The target is a phage tail protein, possibly a single domain of it: MSQTQIQSLTAFFKENVPPRAMKSFDSVLDEMKFIPAAKDYGLGQYRQAVIRYDAVLSWERFPYRLCPPQLLMSLLAAWLDDADRELLDEVGLSEAEPDWDVSVEDEEVATVVLTVPMVEELVIRQDENGAIPWRGERWSLVEPEIWTALTASIYSVDEAGAPVGDSE

The starting binder is a nanobody, numbered sequentially like the target: QVQLVETGGGLVQPGGSLKLSCAASGSNLSNLNTGWYRQAPGKQRELVATMNRQGETDSEDSVKGRFTISRDNAKNTVYLQMNSLKPEDTAVYYCNARDFVKGIVYYWGQGTQVTVSS

Structure prediction before any mutation:
Amino acid sequence: MSQTQIQSLTAFFKENVPPRAMKSFDSVLDEMKFIPAAKDYGLGQYRQAVIRYDAVLSWERFPYRLCPPQLLMSLLAAWLDDADRELLDEVGLSEAEPDWDVSVEDEEVATVVLTVPMVEELVIRQDENGAIPWRGERWSLVEPEIWTALTASIYSVDEAGAPVGDSE
Amino acid sequence: QVQLVETGGGLVQPGGSLKLSCAASGSNLSNLNTGWYRQAPGKQRELVATMNRQGETDSEDSVKGRFTISRDNAKNTVYLQMNSLKPEDTAVYYCNARDFVKGIVYYWGQGTQVTVSS
């Protein structure tokens, strides 16, 4: 099961940023848009659209004297270099750039906010047991599911003991 | 426009407790990072406790174990439970909310006075 782009970037930061700098980390989706971009992939698979959204990642009380903010920027650069840009080019979003906003809170900590434009394909597959009725047939979603991205954002910030990515 | 109104301040003896409330209007607090700050006379405003949009909390070492931030989404209200109060906790307490979706925007309440003295 592949991850959404926001899940991938979130996991990447969690793995590579010192834990004390991640205490007030949060990621959310914003400005979700449905872009008509139909494409027949054959073999019973069909792209209905491209879903564009902004991933908004925030660090409050980021300890910039102990963890350089440039680490966050370098990690993003590395993640972007590995990212597939073909879909961005296809929907005319190749010029969309990440945005950084930094506000010093005091001599020890700052607020850092990163906004990254992201795209996902909305693909369906013929499936007799699928939840989607279309053109007289039944279809199911193909990975990754956008709803899973919203759920991961909620669960990755452990609230009252909710497990991250686990059953119970 | 987000508006924040603090209540619950007052005079209390050392060792006592108070619960501050911050009622919000204009946005759901579940979409905002929230927190409590305080400012003693002649001092800089300082952070006391924070809560992110997911409900995770943190607090300053000087109040850790004594102060607890919490949120009631149904009432759109964030709280600060203050226990084992000391004279050095005397300050004006401010509720704060931060919105990071379209840049960094801060909202402040007017503050409520907490005085800890015999």

All structures and binding effects here are computed, so however plausible, they remain unmeasured predictions.

Would skipping arginine in place of the binder's Val101 mean missing a better binder? Yes, predicted binding improves. Valine in this CDR3 position touches the target's Asp30; arginine also reaches Val28, and its positive charge may suit the acidic surroundings. The binder shifts too, with its Arg53 gaining a backbone hydrogen bond to target Ser27 and its Lys102 losing a salt bridge to Asp30. This variant becomes the parent, the design on which further replacements are made.

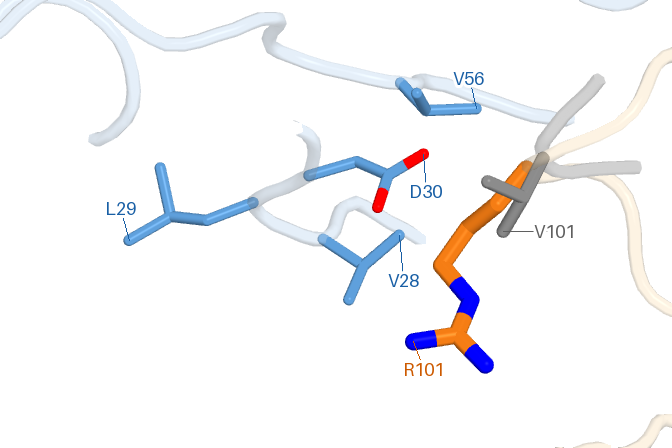
Arginine (orange) in place of Val101 (gray), with target residues (blue) including Val28 and Asp30. The close-ups each come from a single predicted structure, whose polar contacts are dashed; some don't hold up in repeat predictions, and the text doesn't count them.

Which binds more tightly, the parent or a variant with glutamate in place of its Asp58? Neither; they look equivalent in the prediction. Both acids at this CDR2 position only graze the target's Lys23, so the extra length seems to add little. The parent stays.

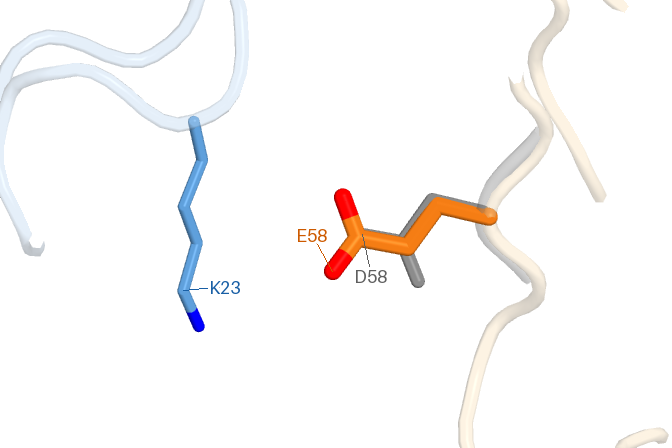
Glutamate in place of Asp58 near target Lys23, with the old binder overlaid on the new pose.

What is the consequence of tyrosine in place of the binder's Ile104? Predicted binding is reduced. This CDR3 isoleucine rests against the target's strand residues Asp101, Val102, Ser103, Thr111 and Val113. With tyrosine, no reliable binding arrangement emerges, perhaps because the large ring fits that surface poorly. Isoleucine is retained.

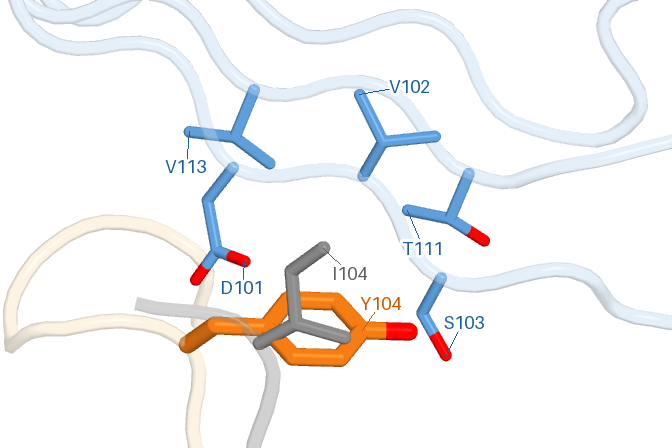
Tyrosine in place of Ile104, overlaid on the earlier pose beside target Asp101 to Ser103, Thr111 and Val113.

Can the binder take tyrosine in place of Asn31, glutamine in place of Arg53 and tyrosine in place of Glu56 without losing binding? Yes, binding is predicted to improve. In CDR2, position 53 trades a salt bridge with target Asp26, and contacts with Ser27 and Val28, for packing and a backbone hydrogen bond at Asp26. Tyr56 leans on target Lys23, which glutamate only brushed, while position 31 in CDR1 has no consistent contact either way. The binder shifts, and its Asn52 now hydrogen-bonds to Asp26. No single replacement can be credited, and all three enter the parent.

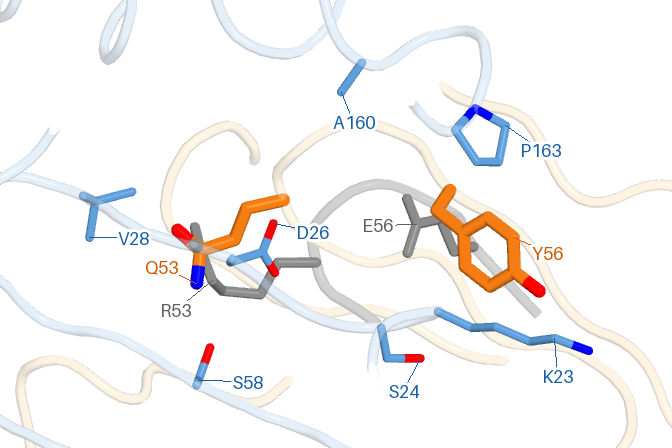
Glutamine in place of Arg53 and tyrosine in place of Glu56, with target Lys23, Ser24, Asp26 and Val28.

What would you anticipate from leucine in place of the binder's Ser30 and arginine in place of its Tyr56? Essentially no change in predicted binding. Position 30, in CDR1, has no lasting contact before or after. Arginine gives up the ring's packing on target Lys23 and merely skims Lys23, Ser24, Phe25 and Val157, suggesting that the ring is dispensable. Neither replacement is kept.

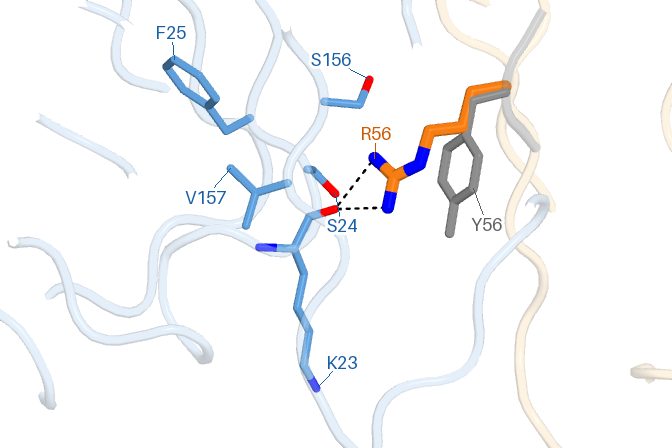
Arginine in place of Tyr56 near target Lys23 to Phe25 and Val157, with the old binder overlaid on the new pose.

Would passing over valine in place of the binder's Ser30, together with glutamate in place of its Asp58, mean missing a better binder? Yes, modelled binding is stronger. Aspartate in this parent hardly reaches the target's Arg61, whereas the longer glutamate forms a salt bridge with it as the binder shifts. Val30, like serine, makes no regular contact. The bridge is a tempting explanation, but glutamate alone made no difference in an earlier parent, so the credit belongs to the pair. Both carry forward.

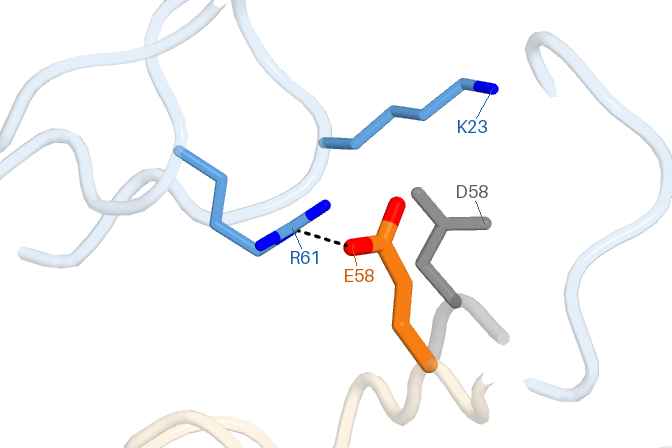
Glutamate in place of Asp58, with target Lys23 and Arg61.

Which holds the target more tightly, the parent or a variant with isoleucine in place of its Glu58? Neither, by prediction. Isoleucine lies against target Arg61 instead of pairing with its charge, and the binder's Asn52 and Tyr56 each lose a contact with Ser24. The salt bridge therefore appears optional, perhaps because packing can substitute. Glutamate stays.

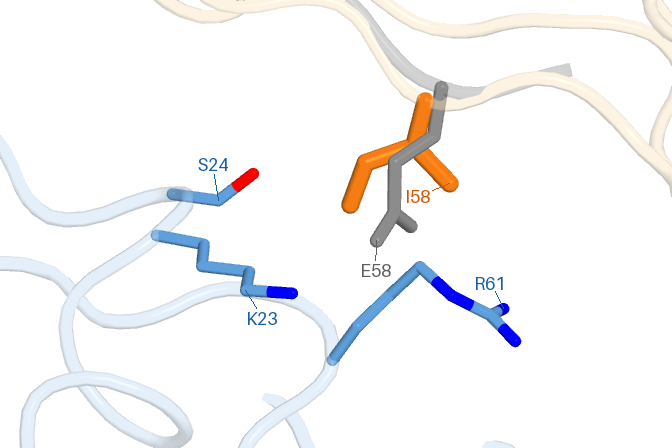
Isoleucine in place of Glu58, with target Lys23, Ser24 and Arg61.

What follows from glycine in place of the binder's Arg98 and tyrosine in place of its Phe100? Predicted binding falls sharply. Glycine removes a CDR3 salt bridge to target Glu60. Tyrosine keeps phenylalanine's contacts with target Ser58, Glu60, Thr111 and Val113 and adds a hydrogen bond to Glu60, but the binder moves and its Asn52 loses its hold on Ser24 and Phe25. The missing bridge, the added hydroxyl or both could be responsible. The parent stands.

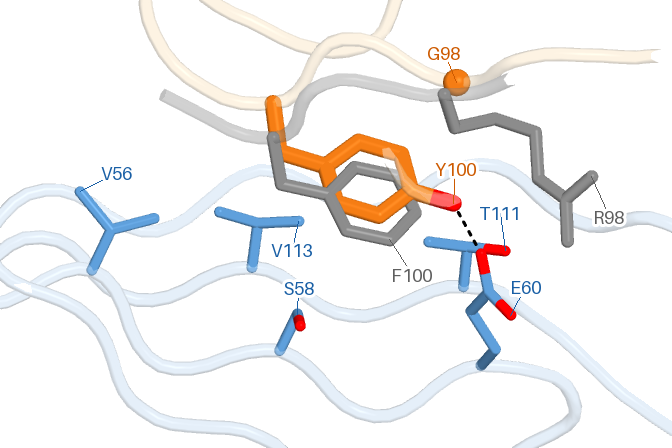
Tyrosine in place of Phe100 and glycine in place of Arg98, with target Ser58, Glu60, Thr111 and Val113.

Can serine go in place of the binder's Ile104 without a loss of binding? No, a large drop is predicted, and the complex has no dependable structure. Small, polar serine probably cannot cover the target surface around Val102 and Val113 as isoleucine does. It is not adopted.

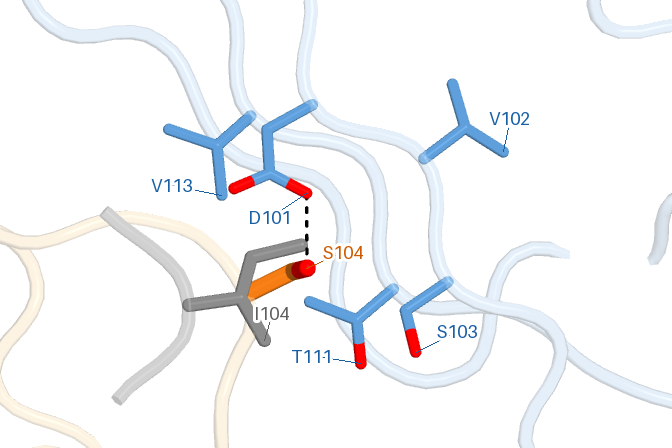
Serine in place of Ile104, with target Asp101 to Ser103, Thr111 and Val113.

What would you expect from asparagine in place of the binder's Phe100? A steep decline in computed binding. The ring lies across target Ser58, Glu60, Thr111 and Val113, and with asparagine the binder finds no convincing placement. A short amide presumably cannot supply that broad nonpolar face. Phenylalanine remains.

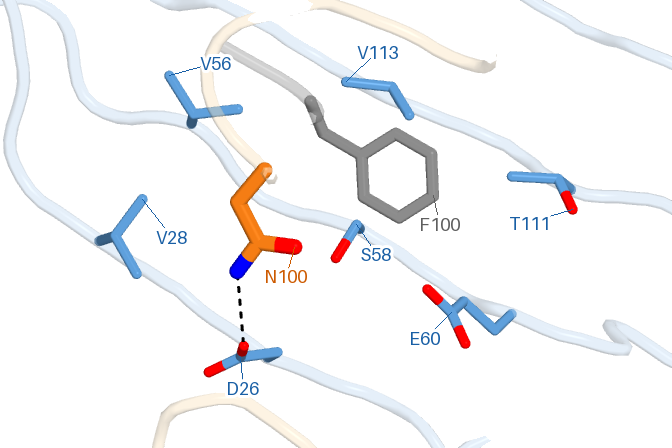
Asparagine in place of Phe100, with target residues including Ser58, Glu60, Thr111 and Val113.

Would leaving out leucine in place of the binder's Phe100 mean missing a better binder? No, predicted binding is far weaker. Leucine touches the same target residues as the ring, so those contacts alone do not explain the loss, though the binder's Asn52 gives up contacts with Ser24, Phe25 and Asp26. Hydrophobicity seems insufficient here, and the ring's size or flatness may matter. The parent is unchanged.

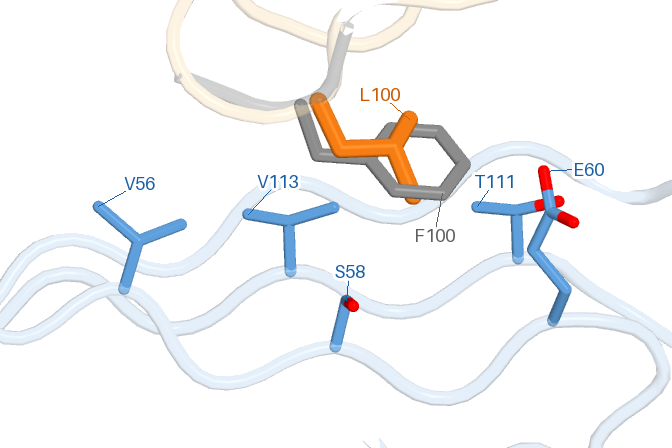
Leucine in place of Phe100, with target Val56, Ser58, Glu60, Thr111 and Val113.

Which binds more tightly, the parent or a variant with serine in place of its Asn33, glycine in place of Tyr56 and tyrosine in place of Glu58? The parent, in the prediction, so it stays. Serine in CDR1 preserves asparagine's hydrogen bond to target Glu60 but not its packing. Glycine abandons target Lys23 and Ser24, while Tyr58 exchanges the Arg61 salt bridge for a hydrogen bond and packing. The binder's Asn52 also loosens from Ser24 and Phe25. This variant alone cannot apportion the loss.

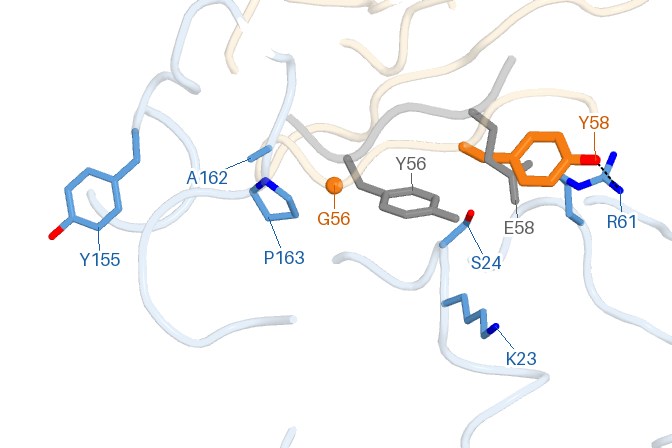
Glycine in place of Tyr56 and tyrosine in place of Glu58, with target Lys23, Ser24 and Arg61.

What does proline in place of the binder's Ile104 do to binding? It greatly reduces predicted binding, leaving no trustworthy model of the complex. Proline constrains the backbone and has less reach, and either may disturb the fit against the target's strands. Isoleucine again remains.

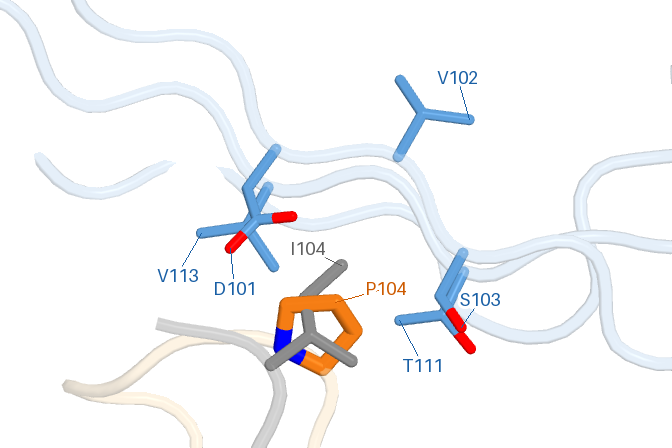
Proline in place of Ile104, with target Asp101 to Ser103, Thr111 and Val113.

Is binding safe with arginine in place of the binder's Asn52? No, it is expected to drop heavily. This CDR2 asparagine hydrogen-bonds to target Asp26 and the backbone of Ser24 and Phe25. Arginine bonds to the backbone of Lys23 and Phe25 but forms no salt bridge with Asp26. The binder shifts, its Gln53 leaving Asp26 and its Gln54 losing a bond to Phe25. The long side chain probably disrupts a close-fitting network, and it is not kept.

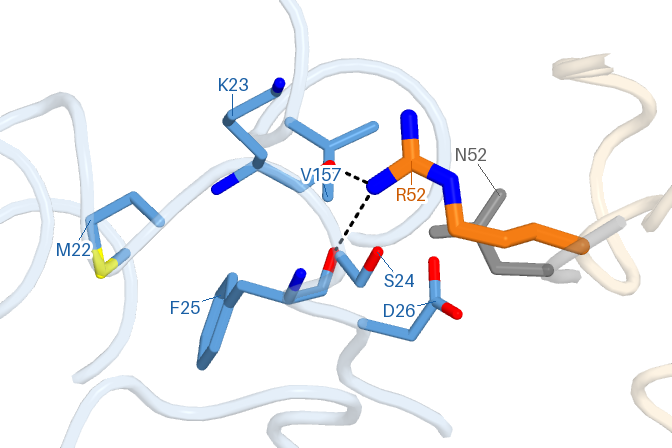
Arginine in place of Asn52, with target Met22 to Asp26 and Val157.

What would you anticipate from just glycine in place of the binder's Tyr56 and tyrosine in place of its Glu58? Essentially unchanged predicted binding, and the parent stays. As before, contact from position 56 to target Lys23 and Ser24 disappears, and Tyr58 packs against and hydrogen-bonds to Arg61. Since the pair is tolerated, the earlier decline points to serine in place of Asn33, at least in that combination.

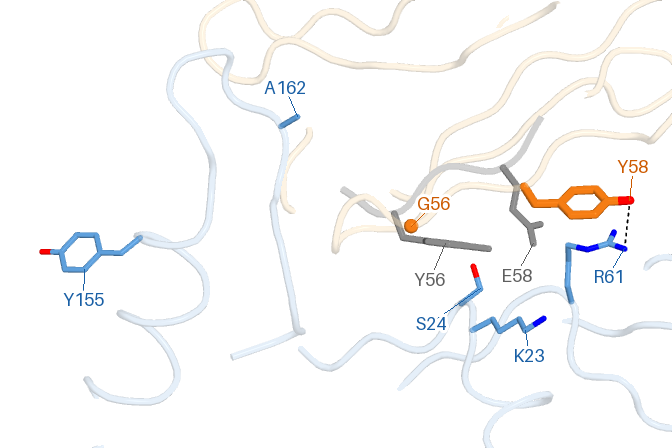
Glycine in place of Tyr56 and tyrosine in place of Glu58, beside target Lys23, Ser24 and Arg61.

Would omitting serine in place of the binder's Gln54, with aspartate in place of its Tyr56, mean missing a better binder? No, modelled binding is about the same. Serine in CDR2 loses glutamine's contacts with target Phe25 and Tyr155 but adds a hydrogen bond to Asp26. Aspartate leaves Lys23 and Ser24 and sits near the like charge of Asp26. The binder's Gln53 and Glu58 gain contacts, possibly compensating, although its Asn33 stops packing on Glu60. Neither replacement carries forward.

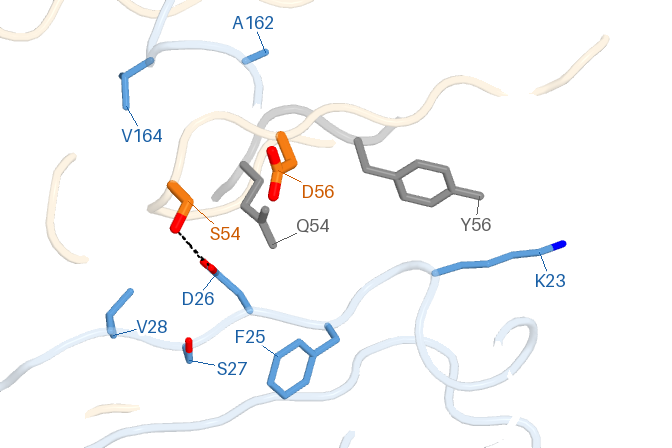
Serine in place of Gln54 and aspartate in place of Tyr56, with target Lys23 and Phe25 to Val28.

The best design carries Val30, Tyr31, Gln53, Tyr56, Glu58 and Arg101, and is predicted to bind far better than the start: QVQLVETGGGLVQPGGSLKLSCAASGSNLVYLNTGWYRQAPGKQRELVATMNQQGYTESEDSVKGRFTISRDNAKNTVYLQMNSLKPEDTAVYYCNARDFRKGIVYYWGQGTQVTVSS

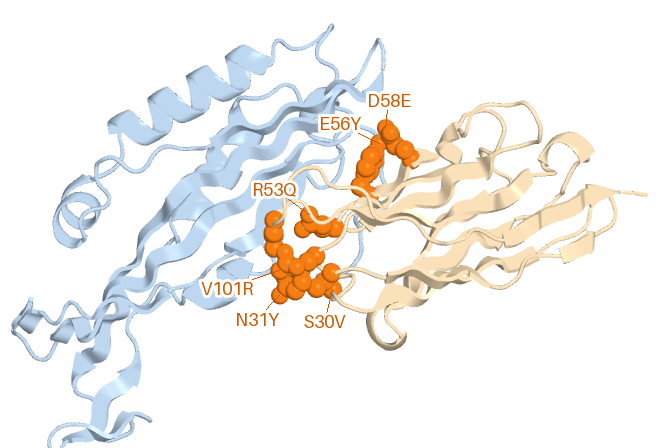
The final complex, with the target pale blue, the binder pale orange and the changed side chains as orange spheres.

The predictions favor a binder anchored by Phe100 and Ile104 on the target's strands around Thr111 and Val113. Position 100 seems to need an aromatic ring, since leucine and asparagine both cost heavily. Position 104 prefers a branched, medium-sized hydrophobic side chain over tyrosine, serine or proline. Along target Ser24 to Asp26, the binder's compact, hydrogen-bonding Asn52 is favored, and arginine is best avoided.

Facing target Glu60, the predictions support keeping the binder's Asn33 and Arg98, though neither was replaced alone. Arginine at binder position 101 is preferred to valine beside target Val28 and Asp30. Binder positions 54, 56 and 58 look more forgiving, so the predictions favor exploring there while preserving the hydrophobic anchors and the Asn52 network.